# Shaping a minibinder against a bacterial nucleotidyl transferase domain

The target is a bacterial protein containing a polymerase nucleotidyl transferase domain.

Target sequence: MGLPAFNADGDLPPGVYLVTLADALARFGRGSAQRQVVAGRLARIHGLAASTGRLARFVVFGSFVTAKPDPRDVDVVLLMDDGFDVTATADDVAAVFDHAEADARLGASVFWATRSGAFGGEQAMIEYWQTRRDGRLRGILEIVPEQS

The starting binder has 68 residues: GVYRVRLTLKELEERFGEPDILEDEDGKPVLQVNKKGKSRLFPVLTSVVEDEEITILVAEDKLEEFEN

Predicted complex (target, then binder):
Amino acid sequence: MGLPAFNADGDLPPGVYLVTLADALARFGRGSAQRQVVAGRLARIHGLAASTGRLARFVVFGSFVTAKPDPRDVDVVLLMDDGFDVTATADDVAAVFDHAEADARLGASVFWATRSGAFGGEQAMIEYWQTRRDGRLRGILEIVPEQS
Amino acid sequence: GVYRVRLTLKELEERFGEPDILEDEDGKPVLQVNKKGKSRLFPVLTSVVEDEEITILVAEDKLEEFEN
Repeated sequence: MGLPAFNADGDLPPGVYLVTLADALARFGRGSAQRQVVAGRLARIHGLAASTGRLARFVVFGSFVTAKPDPRDVDVVLLMDDGFDVTATADDVAAVFDHAEADARLGASVFWATRSGAFGGEQAMIEYWQTRRDGRLRGILEIVPEQS
Repeated sequence: GVYRVRLTLKELEERFGEPDILEDEDGKPVLQVNKKGKSRLFPVLTSVVEDEEITILVAEDKLEEFEN
């Protein structure tokens, strides 16, 4: 199923939309040169996290997944399997999981936890990122694997 | 069930490790604690992280993590 139209506020309607990376990039990585740049950052962040073999959930939120013409960066929250250990990863992969490094080196705002570290539970974590500053809910994306 | 829990940053640090105080794009505070290659996220309900006390959300099945 395709993604719905933006509502009057320029957001996706409330919900967590399960999409492939390719579908997310096709919908949101167009319309401006800035969106193409930010889409590249999303793809790189996803590839680095997935390369660990421990990526459990990959959620994209913020202005990139809205109607905003030129979002400045991409915002993600990652859940990693509880067996994941960032200290055992190569430097480029580890940068994804350091908020300051991801911002400086990868142009992304990254929040992450192991699944047991999603304090308050995964539902509360997802609801936190769906909530606009004014309290209204917005739609967000969860990137799921391509089916082979 | 989701519960609101009040604690100081010092209490959080003692229990979980030293937090990074981060903000999402909307300016909402998020605490992230990295320890031994693992990370915990604590979405904060208060709009400002004050010196002494914060309020976090705790799922019912996680309440046991606050018991000694």

The site runs from a target strand bearing F111 and W112, through a loop containing F119, to a helix bearing M125, Y128 and W129. Loops around F84 and R133 flank it.

None of these binders has been made or assayed, so every structure and binding effect here is a prediction. Each variant is compared with the baseline, the best design so far, and edits always refer to binder residues.

## The binder's strands

Variant 1 combines Q32L, K38Y and V58N, and is predicted to weaken binding greatly. In the baseline, binder Q32 hydrogen-bonds to the backbone of target W112, K38 to the backbones of target D82 and F84, and V58 rests against target F119. Leucine cannot replace glutamine's hydrogen bond, but the variant has no reliable placement, so its contacts cannot identify a cause.

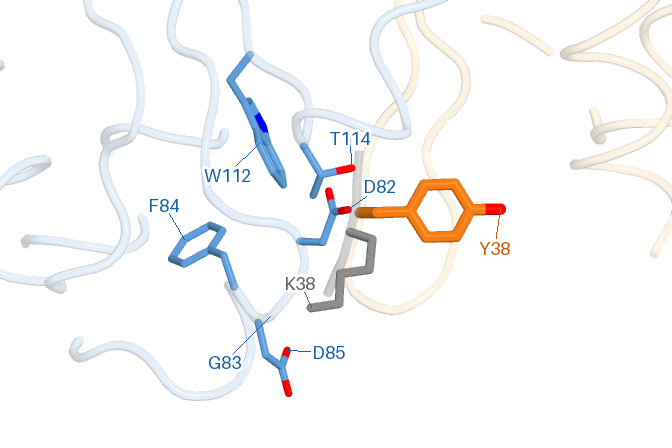
K38Y near target D82, F84 and T114, with the old side chain gray, the new one orange and target residues blue. Each close-up shows one of several predicted models, with close polar atoms joined by dashes; the description keeps to bonds found in a majority of the models.

Variant 2, with K28G and V58Y, is predicted to destabilize the complex. Binder K28 lies against target Y128 and hydrogen-bonds to the backbones of Y128 and T131. Glycine has no side chain to do either, while tyrosine adds bulk beside target F119. Again the binding geometry is uncertain, and either edit could be responsible.

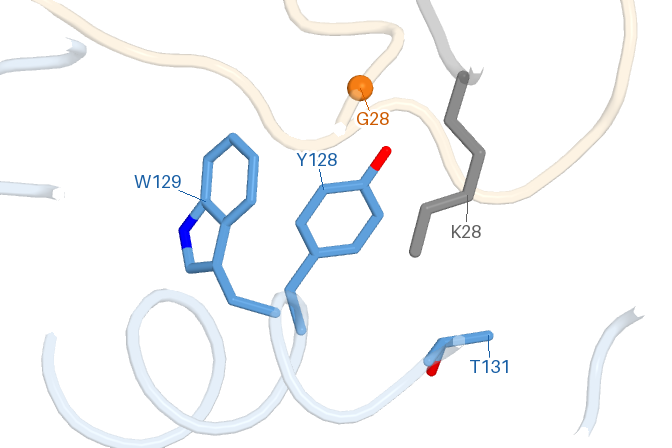
K28G beside target Y128, W129 and T131.

In variant 3, R40H and P43L are predicted to strengthen binding substantially. Binder H40 keeps arginine's contact with target G117 and adds F119. On the target helix, L43 reaches both M125 and Y128, where proline met only Y128. Better coverage of these nonpolar surfaces plausibly explains the gain, although the edits cannot be credited separately. Both enter the baseline.

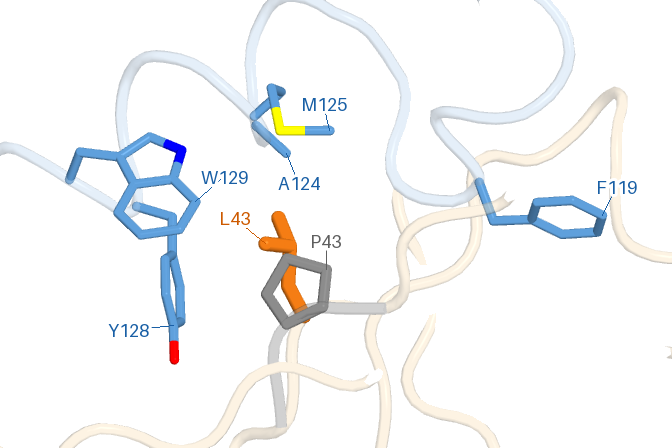
P43L facing target A124, M125, Y128 and W129.

S39L and A59G, in variant 4, are predicted to weaken binding. Binder S39 hydrogen-bonds to the backbone of target W112 and pairs its own backbone with T114. Leucine still touches W112, but these bonds disappear, as does the bond from neighbouring G37 to target V86. G59 keeps its backbone bond to target F119 but loses contact with G120. The binder's strand probably sits less well against the target's.

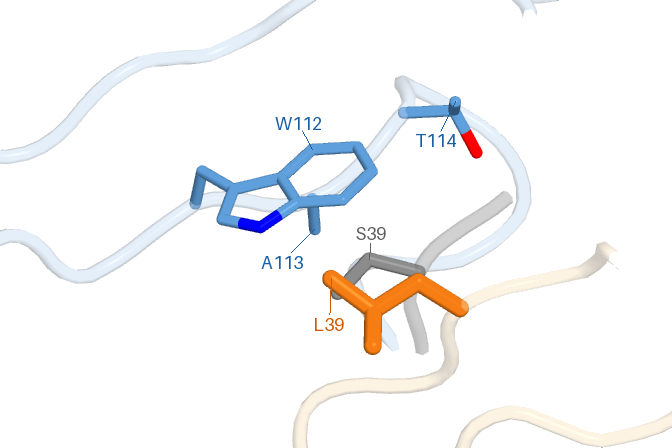
S39L alongside target W112, A113 and T114.

## The surface around target F111

Variant 5 carries L22I and K36E, and is predicted to leave binding essentially unchanged. Isoleucine covers target H99 and F111 as leucine does. Binder position 36 only grazes target D85 with either charge, which may explain why the reversal matters little. The baseline stays.

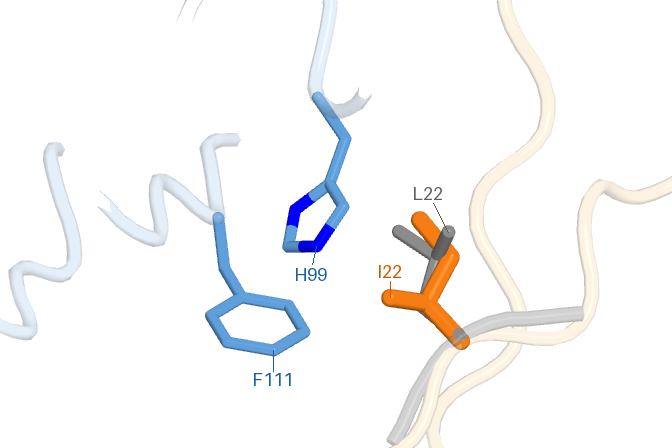
L22I against target H99 and F111.

For variant 6, with L22R and L41K, the prediction is a sharply destabilized complex. Both leucines rest on target F111, and binder L41 also contacts W112 and M125. No dependable arrangement emerges for the variant, but placing positive charges against this largely nonpolar surface is likely to be costly.

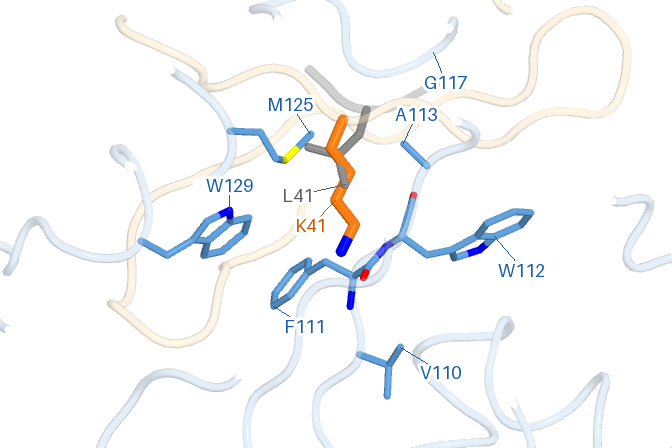
L41K near target F111, W112 and M125, with the variant laid onto the earlier design's pose.

## Strand 4 and the target helix

Variant 7 introduces H40F and L43P, which are predicted to weaken binding. Binder F40 still meets target G117 and F119, and P43 still meets M125 and Y128. With the same partners retained, the contacts do not explain the loss.

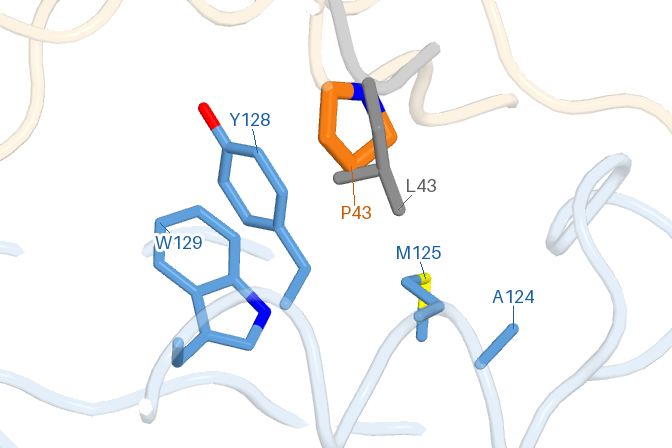
L43P beside target A124, M125, Y128 and W129.

K38Q and L43F make variant 8, predicted to weaken binding severely. Binder Q38 touches target T114 but lacks lysine's hydrogen bonds to D82 and F84. F43 extends to target W129, while binder L41 loses F111 and M125, and V44 loses its backbone bond to Y128. The larger ring may displace its neighbours, showing how an added contact can accompany a poorer overall fit.

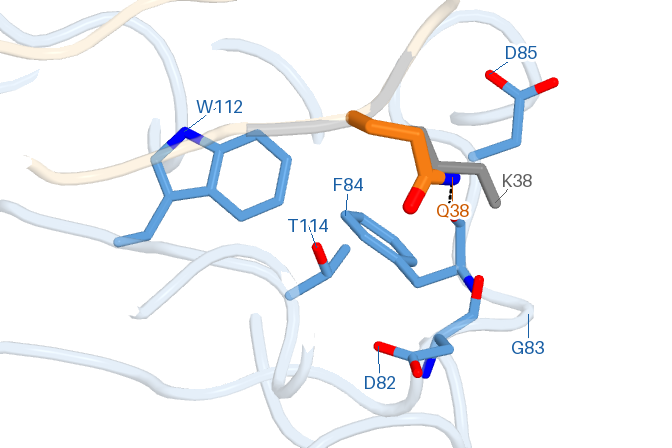
K38Q near target D82, F84 and T114.

## The periphery and the flanking loops

Variant 9, with D20T and S47P, is predicted to stabilize the complex. Neither position touches the target consistently before or after, and binder L41 actually loses contact with target F111 and W112. The interface offers no explanation, though threonine suits strands and proline can stiffen loops, so the binder's own fold may benefit. Both edits are carried forward.

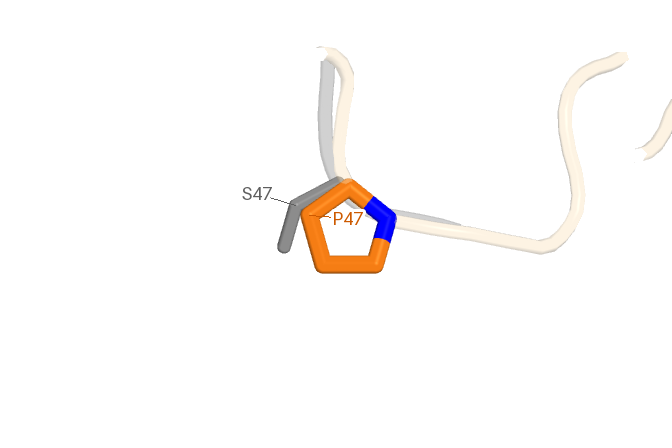
S47P, with no target residue close enough to be drawn.

Variant 10 pairs G27D with V58T and is predicted to destabilize the complex markedly. Binder G27 only brushes target R133. Aspartate gains a salt bridge to target R138, but also approaches the negatively charged D75. Nearby, binder D24 loses target F61 and W129, and E25 loses its bond to the backbone of S63. T58, like valine, scarcely meets the target, so disturbance around position 27 seems the likelier cause.

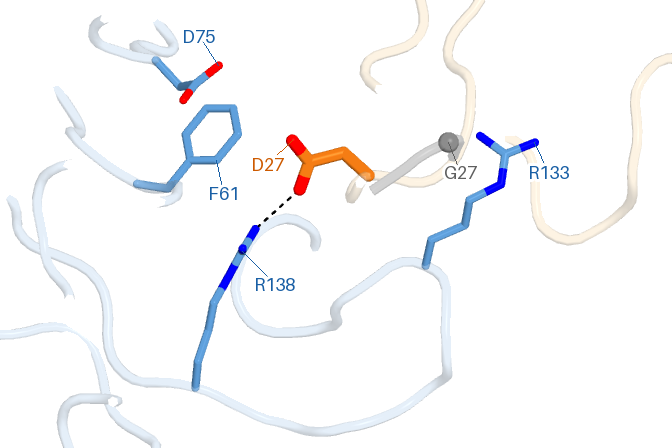
G27D among target F61, D75, R133 and R138.

A large loss of binding strength is predicted for G37E and L43M, in variant 11. Glutamate gives up glycine's backbone bond to target V86, and binder K38 loses its bond to D82. Methionine reaches target W129 but leaves A124, which L43 contacts in this baseline. Glycine may permit a loop shape that glutamate cannot easily adopt, although either edit could contribute.

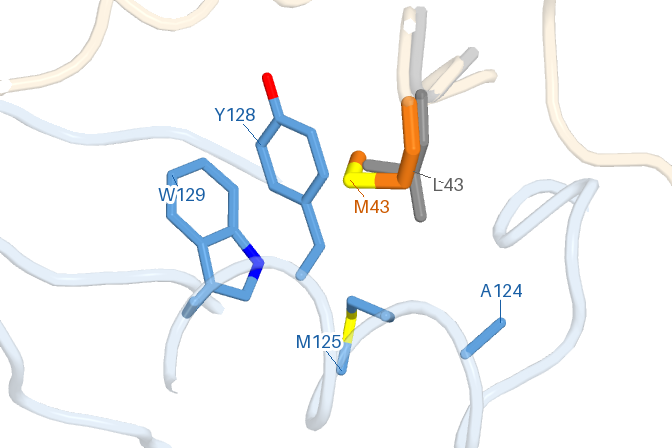
L43M facing target A124, M125, Y128 and W129.

Variant 12 brings together F16R, K28E and L41W, and is predicted to weaken binding. Binder R16 loses phenylalanine's contact with target F119, and E28 trades Y128 and T131 for R133. W41 spreads across target F111, W112, M125 and W129 but lacks the backbone bond to G117. The whole binder sits differently, so these shifts cannot be read as purely local effects.

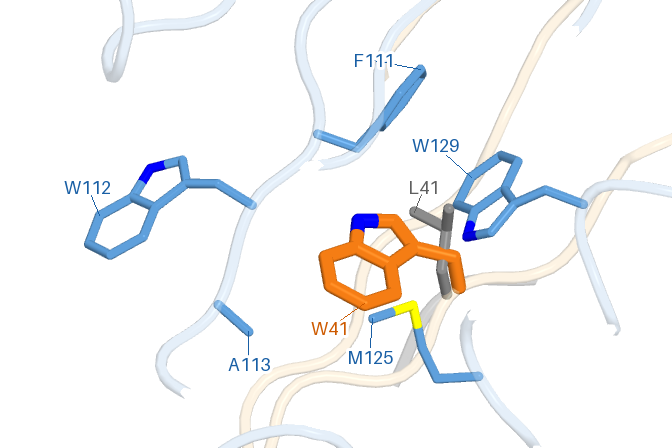
L41W among target F111, W112, M125 and W129, with the old binder laid onto the new pose.

With L22N, D26W and L43Y, variant 13 is predicted to bind far more weakly. Binder N22 retains target H99 and F111 as partners but presents a polar group to them. W26 still touches target R138, yet cannot form aspartate's salt bridge, and the hydrogen bond to R133 also goes. Y43 exchanges target A124 for G120. Any of these could contribute.

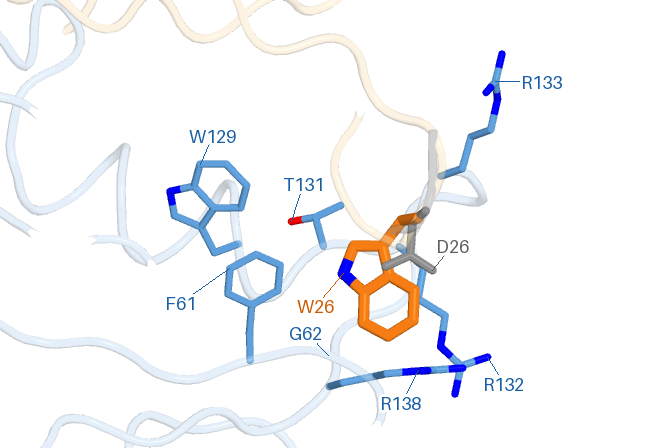
D26W near target G62, R132, R133 and R138.

Variant 14 contains V2L, G27V and K28W, and is predicted to destabilize the complex greatly. Binder position 2 remains marginal. V27 takes up target F61, F111 and W129, the very residues that binder D24 loses, while W28 gives up lysine's bond to target T131. As with G27D, adding a side chain at position 27 appears to displace D24.

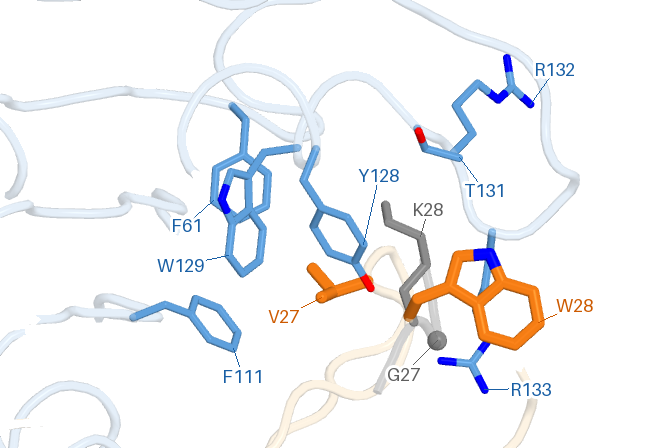
K28W and G27V near target F61, F111, Y128, W129 and R133.

## The binder's helices and the adjoining strands

L12F, N34I and E65H form variant 15, which is predicted to strengthen binding. Binder F12 and I34 make no lasting target contact, while H65 meets target F119 as glutamate did. Binder L41 regains a backbone bond to F119, though Q32 loses its bond to target W112. Histidine may suit the aromatic neighbour better than a carboxylate does, but no edit is isolated. All three join the baseline.

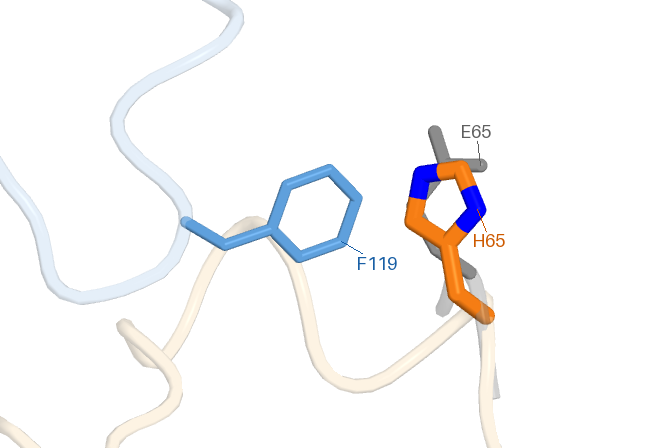
E65H beside target F119.

Variant 16, carrying K38Q, L43F and H65N, is predicted to destabilize the complex. This time binder Q38 keeps the bonds to target D82 and F84, so glutamine can form them. N65 still touches target F119. F43 reaches target W129 but loses A124, and binder V44 again loses its bond to Y128, suggesting that phenylalanine fits poorly here.

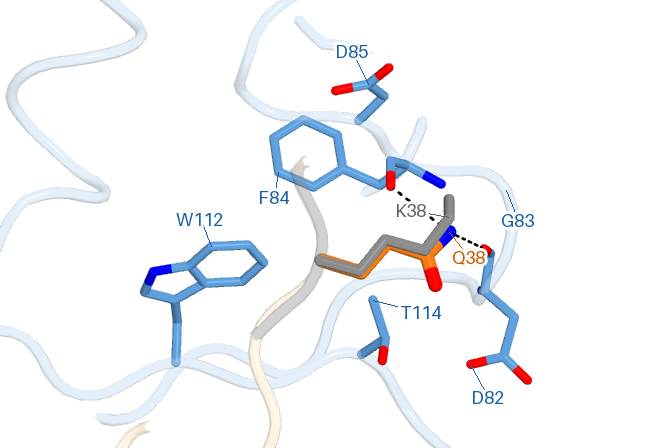
K38Q beside target D82, F84 and T114.

S39L and L43A, in variant 17, are predicted to weaken binding drastically. Binder L39 again lacks the hydrogen bonds to target W112 and T114, and the neighbouring bonds to V86 and D82 vanish too. A43 touches only target Y128, apparently too short to reach A124 and M125.

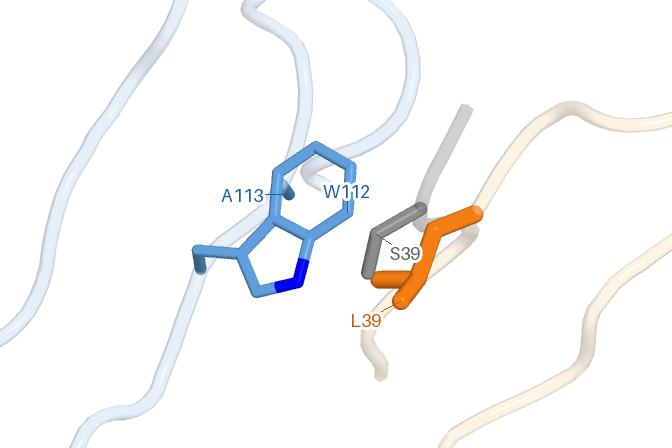
S39L against target W112 and A113.

## The resulting complex

Variant 15 is the best design overall, carrying L12F, D20T, N34I, R40H, P43L, S47P and E65H. Its interface is modelled with confidence, and it is predicted to bind much more strongly than the starting design.

Final sequence: GVYRVRLTLKEFEERFGEPTILEDEDGKPVLQVIKKGKSHLFLVLTPVVEDEEITILVAEDKLEHFEN

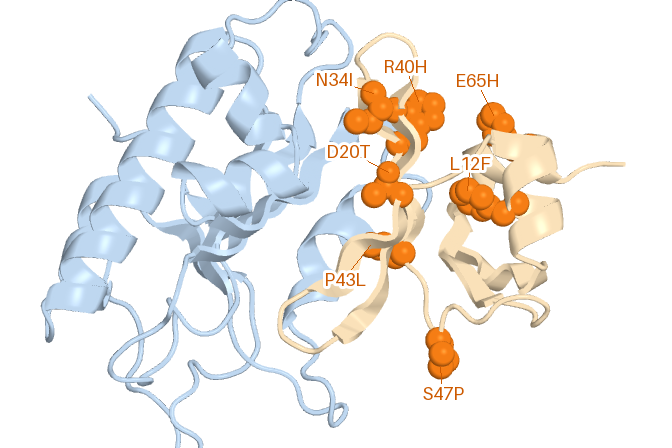
The whole final complex, with the target pale blue, the binder pale orange and side chains that differ from the start shown as orange spheres.

## What this target wants from a binder

Because edits came in groups, preferences at single positions remain inferences. The predictions favor an interface centred on binder residues 37 to 43. G37, K38 and a small, polar S39 hydrogen-bond to the target backbone, while L41 and L43 cover the nonpolar surface from target F111 to Y128. Leucine appears the best fit at 43, since every variant with a smaller, longer or aromatic replacement fares worse.

Around target F119, the predictions favor rings at binder positions 16, 40, 42 and 65, including histidine at 40 and 65. Position 22 suits leucine or isoleucine against target H99 and F111. Toward the flanking loop, they favor binder D26 paired with target R138, glycine at 27, and K28 reaching the backbone of target T131.

They disfavor charged replacements at binder positions 22 and 41, side chains at 27 and 37, and bulk at 39 that gains surface contact at the expense of hydrogen bonds.